Engineer: The target is the Maintenance system killer protein from Prevotella, possibly just one domain of it: MKQQVKSAIHLKDVQLFLDECQRKRERVWITALTSKGEIHQYDGWLVQSSHWRAGTHDFLNPVSRQIRKVRDVLIFSINGHPVYI

The starting nanobody, numbered sequentially like the target, is: EVQLVESGGGLVQPGGSLRLSCTTSTSLSRFMAMGWYRQAPGKQRELVASILNGDFKLYADSMKGRFTISRDNARNTVFLEMNNLTTEDTAVYYCNAKRSEGGGEIVDYWGQGTQVTVSS

Co-folded model of the target and the binder:
Amino acid sequence: MKQQVKSAIHLKDVQLFLDECQRKRERVWITALTSKGEIHQYDGWLVQSSHWRAGTHDFLNPVSRQIRKVRDVLIFSINGHPVYI
Amino acid sequence: EVQLVESGGGLVQPGGSLRLSCTTSTSLSRFMAMGWYRQAPGKQRELVASILNGDFKLYADSMKGRFTISRDNARNTVFLEMNNLTTEDTAVYYCNAKRSEGGGEIVDYWGQGTQVTVSS
Repeated sequence: MKQQVKSAIHLKDVQLFLDECQRKRERVWITALTSKGEIHQYDGWLVQSSHWRAGTHDFLNPVSRQIRKVRDVLIFSINGHPVYI
Repeated sequence: EVQLVESGGGLVQPGGSLRLSCTTSTSLSRFMAMGWYRQAPGKQRELVASILNGDFKLYADSMKGRFTISRDNARNTVFLEMNNLTTEDTAVYYCNAKRSEGGGEIVDYWGQGTQVTVSS
């Protein structure tokens, strides 16, 4: 059985979505890998800042005020949709 | 309990248009994504279009330019406008809503589906 490899979501779509959410102060639901290979969830976080040259975004937990930097290429889900690089 | 009710499916000739509607029993703000999937006989269910926070819209590559997703938050309704339909668009179309349960858990809500048949 072959898995469909076609995706509606590409890295460019992830970056556009995050930049739009930063501008509109919309919350996001992101799943990403850490540098250690662990899966981390950012459920309902805000997008604090965008770093286009580094290819990262900083996310802010609106409750704890914790800030985390995430590499865009390591994001593999946005709002429940899988991402292909 | 969340309920999704689709409508607008039917029989249409090639080149025709249909507008699908999906009404939820709760506010659309509760979901991190809403969208449309379809399943043709013998195929796996595939994403057609999704609308995310801030009205950010995603389309499967093959639907881009022919299909338009939109929503009316006041009526708890999501729409799919389908234009220039071909027989390859024949499928059951399902409304989907995604809610986060925290800790990375995702709950998918599905409607019962509406049949779209494109035939001469």

All structures and binding outcomes here are computed predictions, not measurements.

In the first round, would F56Q/I106M bind better or worse than the starting design?

Analyst: Far worse, by prediction. The binder's F56, in CDR2, rests against the target's helical L16 and F17, while I106 in CDR3 only grazes the target's G80. The variant has no reliable pose. Putting polar glutamine on a hydrophobic patch is the likelier cause, though the two mutations aren't separated.

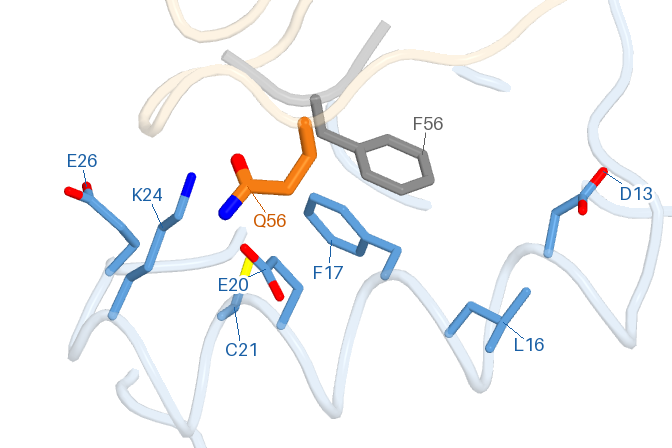
F56Q near target L16 and F17, with the old side chain gray, the new one orange and target residues blue. These views use one predicted model apiece and draw its polar contacts as dashes; only those that persist from model to model count as bonds in the text.

Engineer: Is F56P/G104M a tighter or a looser binder?

Analyst: Much looser in the model, and it docks differently. P56 lies against target V73 instead of L16 and F17. In CDR3, position 104 trades a backbone hydrogen bond to target D43 for packing on W29, I30 and G80. Proline removes the aromatic ring and constrains the backbone, which may unseat CDR2. The starting design remains the incumbent.

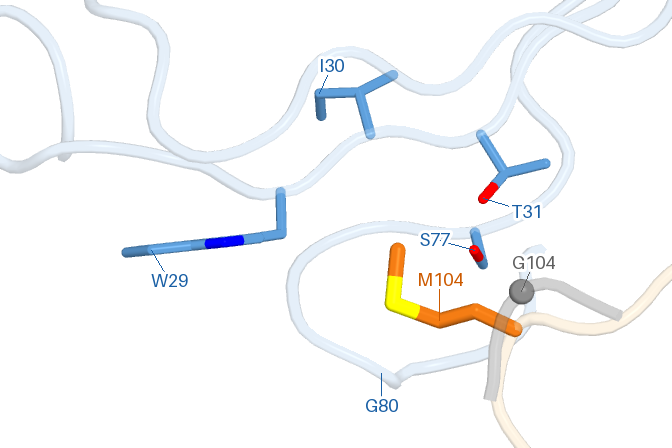
G104M near target W29, I30 and G80, with the old binder laid onto the new pose.

Engineer: Should M32F/A33T count as a gain of binding?

Analyst: Yes, it's a predicted gain and becomes the incumbent. In CDR1, F32 keeps methionine's packing on target W29 and N79 and its backbone hydrogen bond to N79. A33 only brushed N79 and H81, whereas T33 hydrogen-bonds to the N79 backbone.

The binder's framework residues Y37, Q39 and R45 also gain contacts with the target's N-terminal stretch, while G103 and G104 let go of target D43 and S50 stops packing on H81. A ring suits the neighbouring tryptophan and a hydroxyl suits the backbone, so either mutation could be helping.

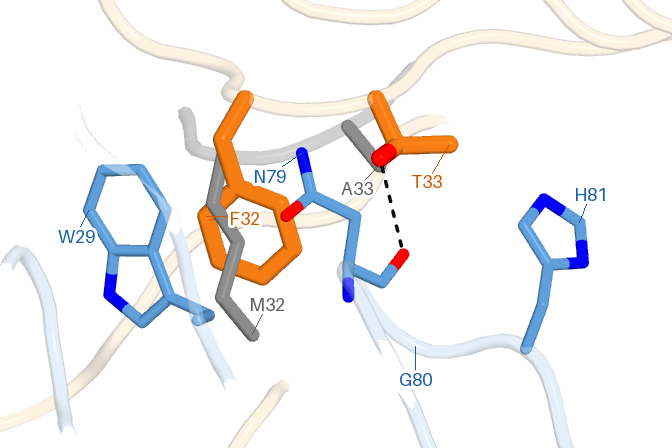
M32F/A33T beside target W29, N79 and H81.

Engineer: Is binding lost with N53H/F56L?

Analyst: Yes, it's expected to decline steeply, with no dependable pose. In the incumbent's CDR2, N53 sits against target E26 and hydrogen-bonds to the R27 backbone, and F56 covers target L16, F17 and E20. Histidine may be too bulky for the first site, and leucine too small for the second.

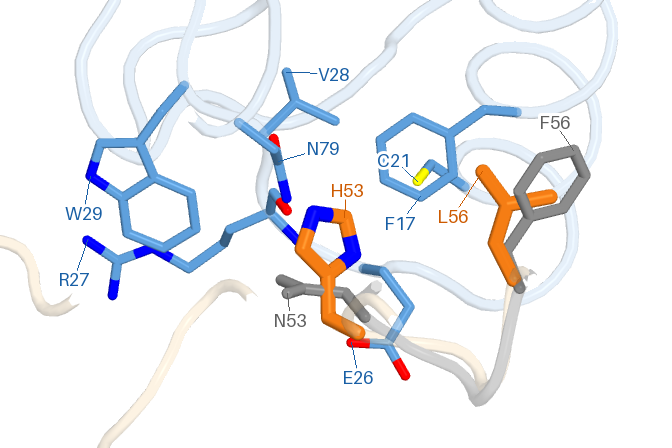
N53H/F56L laid onto the earlier design's pose, near target F17, E26 and R27.

Engineer: How does L52Q/N53Y alter the interaction?

Analyst: The predicted interaction is greatly diminished, and no convincing complex forms. The binder's L52 normally packs against target F17 and N79. Glutamine makes that spot polar, while tyrosine puts a large ring where N53 reached the target's R27 backbone. Either could disrupt CDR2.

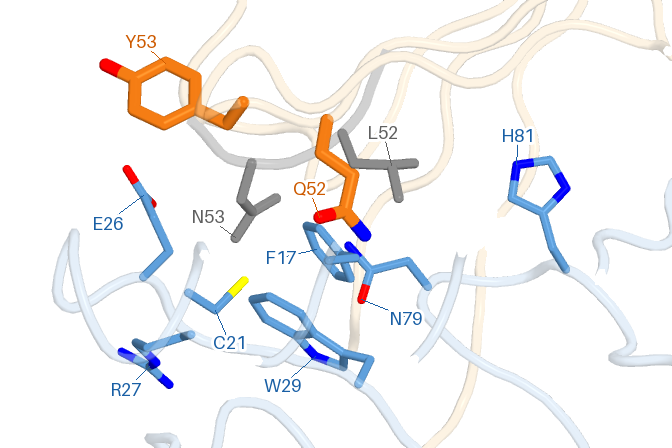
L52Q/N53Y laid onto the earlier design's pose, near target F17, R27 and N79.

Engineer: What verdict would you give F32Y/L58F?

Analyst: Unfavourable; computed binding goes down. Y32 keeps the same contacts with target W29 and N79, and F58 in CDR2 lies on target I9 and D13 just as leucine did. Both side chains grow, but the contacts don't explain the decline.

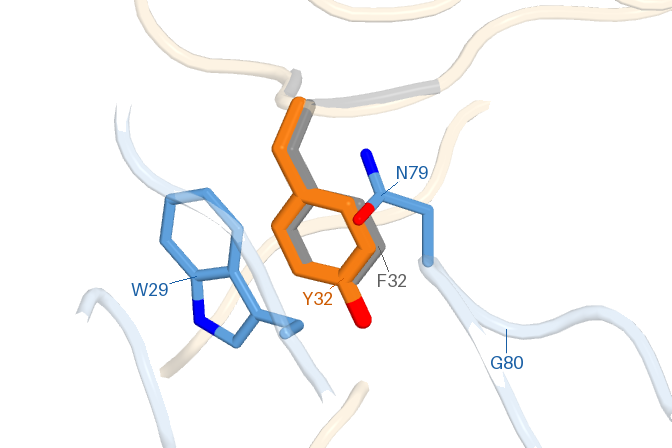
F32Y beside target W29, N79 and G80.

Engineer: Would M34L/E105F bind better or worse than the incumbent?

Analyst: Better, the model says, so both mutations carry forward. Neither position 34 in CDR1 nor 105 in CDR3 touches the target consistently, before or after. The binder's G104 regains its backbone hydrogen bond to target D43, and N53 stops packing on target E26. The benefit may come indirectly, through the shape of the loops.

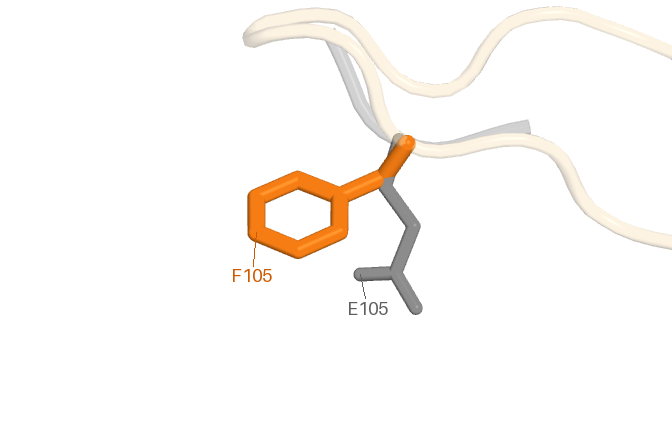
E105F, with no target residue close enough to be drawn.

Engineer: Tighter or looser with F32G/F56W?

Analyst: Predicted to be much looser. G32 retains the backbone bond to target N79 but has no side chain to lay on W29. W56 still covers target L16 and F17, touching D13 instead of E20. The binder's T33 and L52 gain contact with target H81, while Y37 and Q44 lose their hold on the N-terminal stretch. Both the missing ring and the enlarged one could shift the fit.

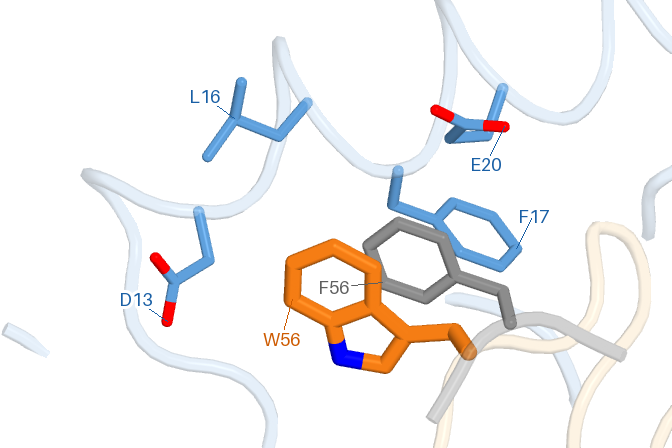
F56W beside target D13, L16, F17 and E20.

Engineer: Is F32H/F56I a gain-of-binding variant?

Analyst: No, it loses a great deal of predicted binding. H32 preserves the contacts with target W29 and N79, and T33 adds a hydrogen bond to N79. I56 reaches target F17 and E20 but not L16. A shorter, branched side chain probably covers that helix less well, though histidine's polarity may cost something too.

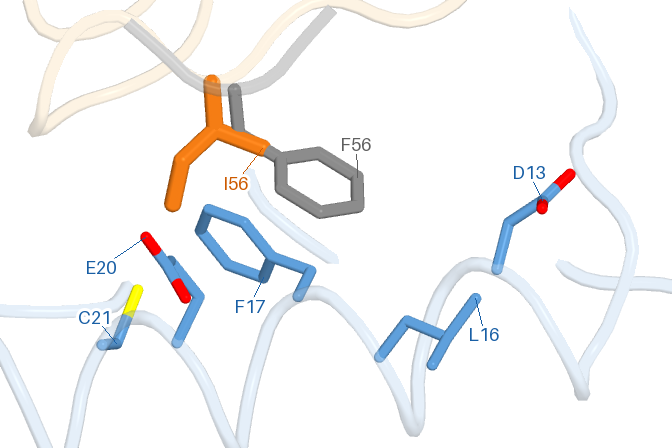
F56I near target L16, F17 and E20.

Engineer: Is binding lost with T33A/G103S?

Analyst: No, it's roughly preserved in the prediction, and the incumbent stays. A33 gives up the hydrogen bond to the target's N79 backbone. Position 103, which only skimmed target Q41 and D43, now makes a backbone hydrogen bond to D43. The binder's F32 and N53 also add packing on target G80 and E26, respectively, so gains may offset the loss.

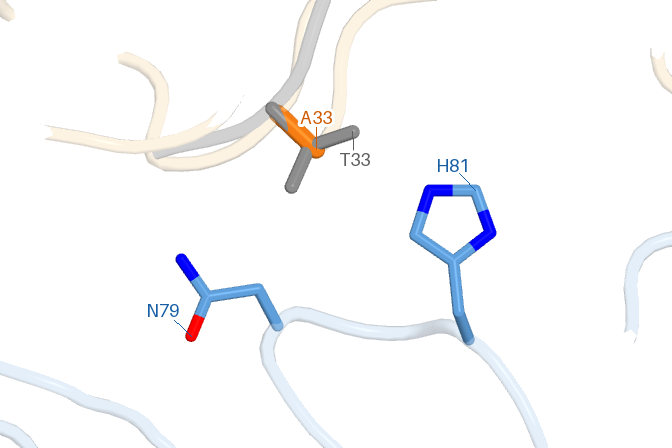
T33A beside target N79 and H81.

Engineer: How does T33A/L34M change the interaction?

Analyst: It's diminished in the model. The bond from position 33 to target N79 goes again, and M34 makes no lasting contact. The binder's L52, N53 and L58 gain some packing, but Y37 leaves target S7, F56 leaves E20, and N53 loses a hydrogen bond to N79. Since T33A was tolerated alongside G103S, either L34 matters or that serine was compensating.

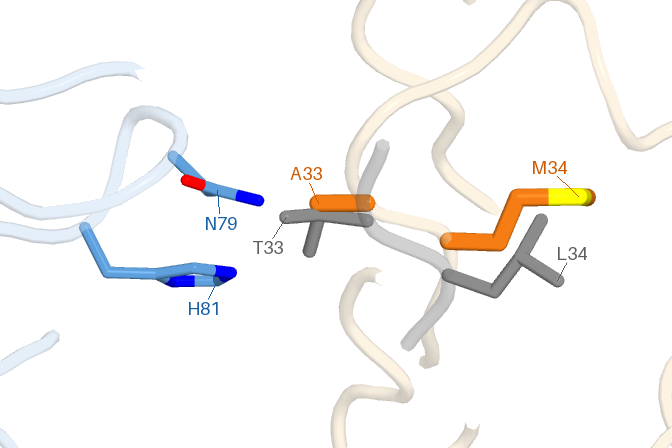
T33A/L34M near target N79 and H81.

Engineer: What's the verdict on L52V/G103A?

Analyst: Strongly unfavourable; expected binding drops. V52 still touches target F17 and adds N79, and A103 makes a backbone bond to target D43. The binder's D55 forms a salt bridge with target K24 but nears the like-charged E20, while F56 loses E20 and R45 loses V5. Shorter valine may reseat CDR2, although the contacts give no clear reason for so large a fall.

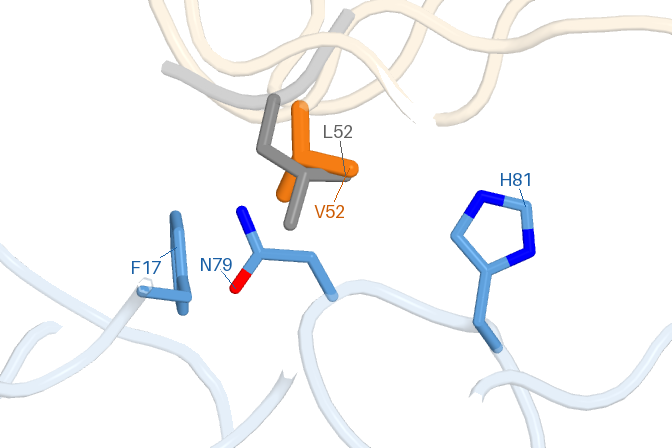
L52V beside target F17, N79 and H81.

Engineer: Would L58K/S100Y bind better or worse?

Analyst: Far worse, as modelled, with no trustworthy pose. L58 had packed on target I9 and D13, and S100 in CDR3 had touched and hydrogen-bonded to target W29. Lysine might pair with D13 but is a poor partner for hydrophobic I9, and tyrosine needs much more room than serine.

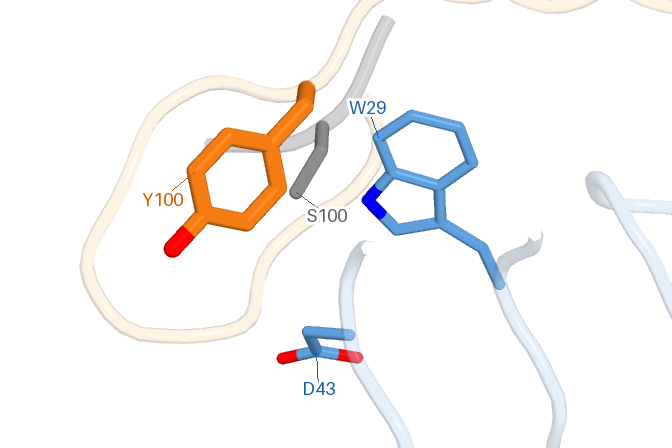
S100Y laid onto the earlier design's pose, near target W29 and D43.

Engineer: Is R30N/G54R tighter or looser than the incumbent?

Analyst: Tighter by prediction, making it the new incumbent. Position 30 in CDR1 has no regular target contact either way. In CDR2, G54's backbone hydrogen bond to target K24 gives way to a salt bridge between R54 and target E26. The binder's D55 now pairs with K24, though it lies near the acidic E20 and E26. Charge pairing is a plausible explanation, but R30N may contribute.

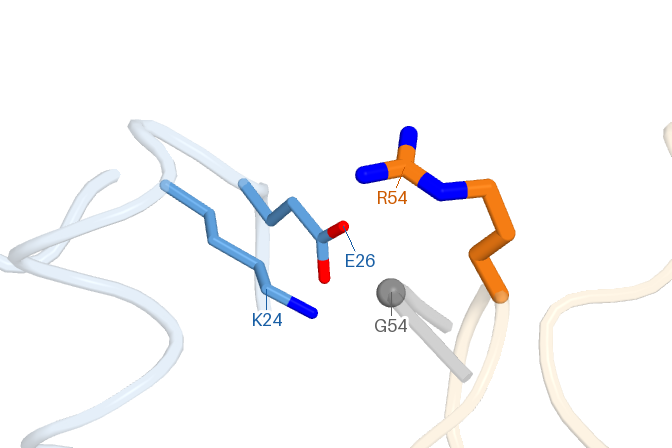
G54R beside target K24 and E26.

Engineer: Should F32H/S100Y be considered a gain?

Analyst: No, it loses binding in the calculation. H32 stays on target W29 but loses both its packing and its backbone bond with N79. Y100 touches W29 and N79 and hydrogen-bonds to the target's G80 backbone, while L58 slips off target D13. Tyrosine can evidently fit, but may compete with position 32 for the same surface.

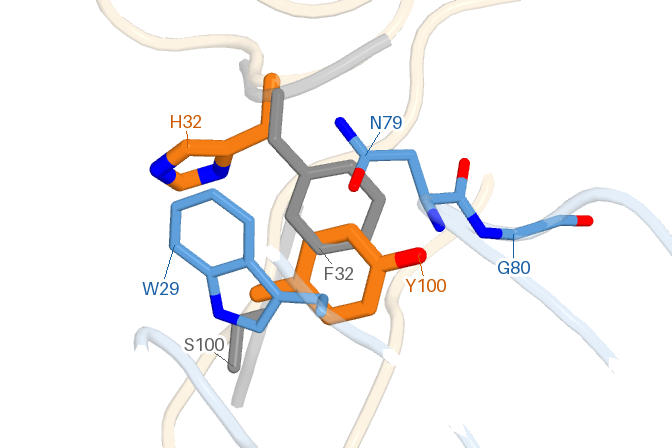
F32H/S100Y beside target W29, N79 and G80.

Engineer: Is binding lost with F32Y/N53F?

Analyst: Yes, predicted binding falls sharply and the pose becomes uncertain. The incumbent's N53 lies against target F17 and hydrogen-bonds to E26, N79 and the R27 backbone. A phenylalanine side chain can make none of those bonds. That seems the larger problem, since Y32 kept its contacts with target W29 and N79 earlier.

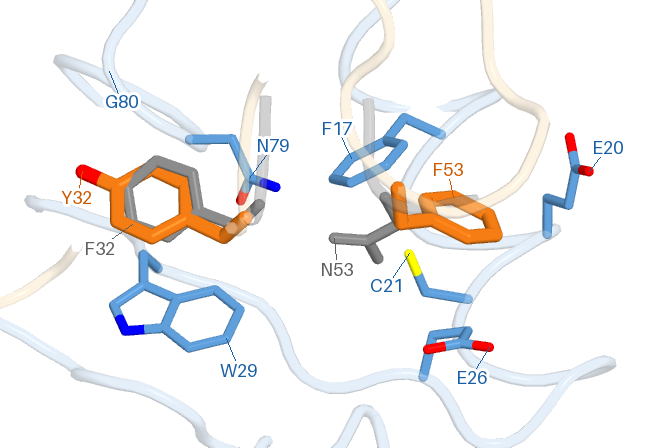
N53F/F32Y near target F17, E26, W29 and N79.

Engineer: How does F56R/L58N affect the interaction?

Analyst: It's severely diminished in the prediction, with no settled pose. F56 and L58 together cover target I9, D13, L16, F17 and E20. The acidic residues might seem to invite arginine and asparagine, but the hydrophobic ones probably need the nonpolar cover these mutations remove.

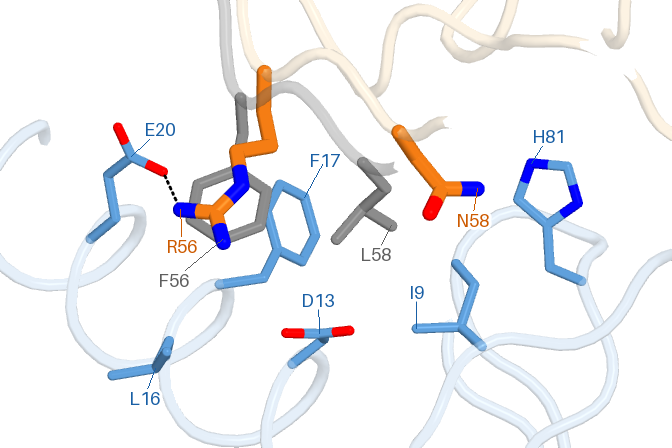
F56R/L58N near target I9, D13, L16, F17 and E20.

Engineer: What verdict would you give N53H/K98S?

Analyst: Very unfavourable; computed binding goes down and no credible pose emerges. Histidine can hydrogen-bond, but perhaps not with the geometry that links N53 to target E26, R27 and N79. In CDR3, serine also lacks the long chain that K98 rests on target G80.

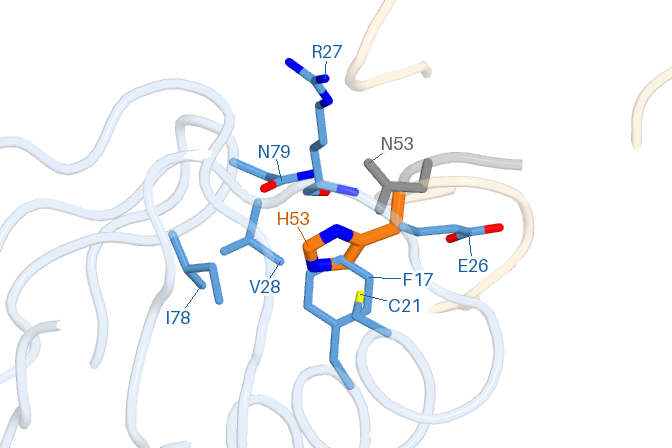
N53H laid onto the earlier design's pose, near target E26, R27 and N79.

Engineer: Would L52H/N53D bind better or worse?

Analyst: It's predicted to be far worse, again without a reliable pose. Histidine puts a polar ring where L52 met target F17. Aspartate matches asparagine's size, but cannot donate hydrogen bonds from its side chain and brings negative charge toward target E26. Either change could be responsible.

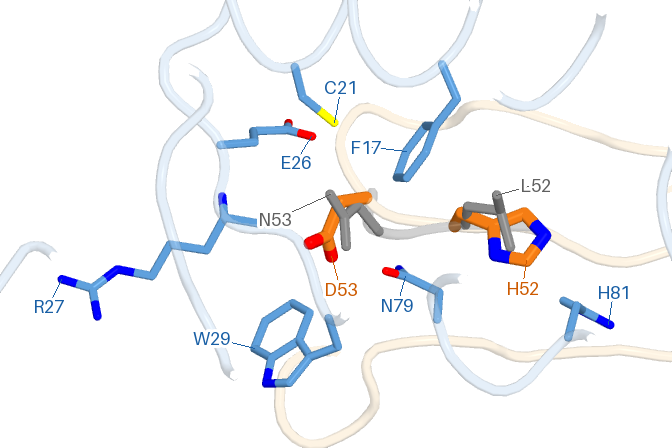
N53D/L52H laid onto the earlier design's pose, near target F17, E26 and N79.

Engineer: Which design comes out best overall?

Analyst: The one carrying R30N/M32F/A33T/M34L/G54R/E105F. It has a confidently modelled interface and is predicted to bind far better than the start. Its sequence is: EVQLVESGGGLVQPGGSLRLSCTTSTSLSNFFTLGWYRQAPGKQRELVASILNRDFKLYADSMKGRFTISRDNARNTVFLEMNNLTTEDTAVYYCNAKRSEGGGFIVDYWGQGTQVTVSS

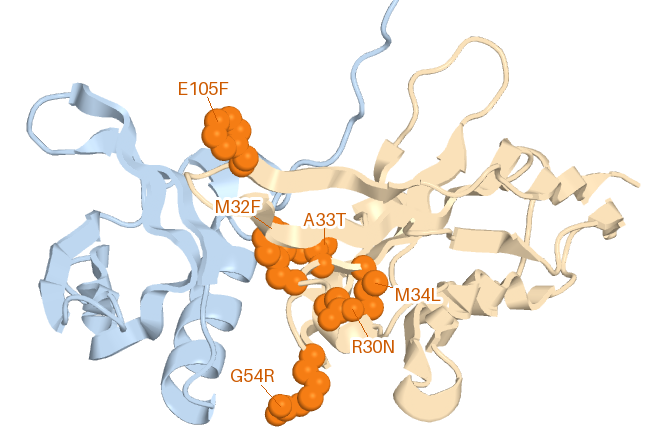
The final complex, target pale blue and binder pale orange, with side chains that differ from the start as orange spheres.

Engineer: So what does this target want from a binder?

Analyst: The predictions favour a CDR2 with nonpolar cover for the target's I9, L16 and F17, supplied by L52, F56 and L58. Beside them they favour a small, neutral hydrogen-bonding residue, N53, and the charged pair R54 and D55 facing target E26 and K24.

In CDR1, they favour F32 against target W29 and N79, with T33 bonding to the N79 backbone, although alanine can be tolerated there. The binder's K98, S100 and G104 meet target G80, W29 and D43, respectively, while framework residues Y37, Q44, R45, L47 and W110 hold the target's Q4 to S7. L34 and F105 belong to a favoured pair despite making no steady contact.

Mutations were always paired, so individual blame is inferred. Still, every variant replacing L52, N53 or F56 is predicted to bind far worse, and every one replacing F32, L58 or S100 also loses ground. Avoid adding polarity to the hydrophobic contacts, resizing F56, or putting a ring or a negative charge at position 53.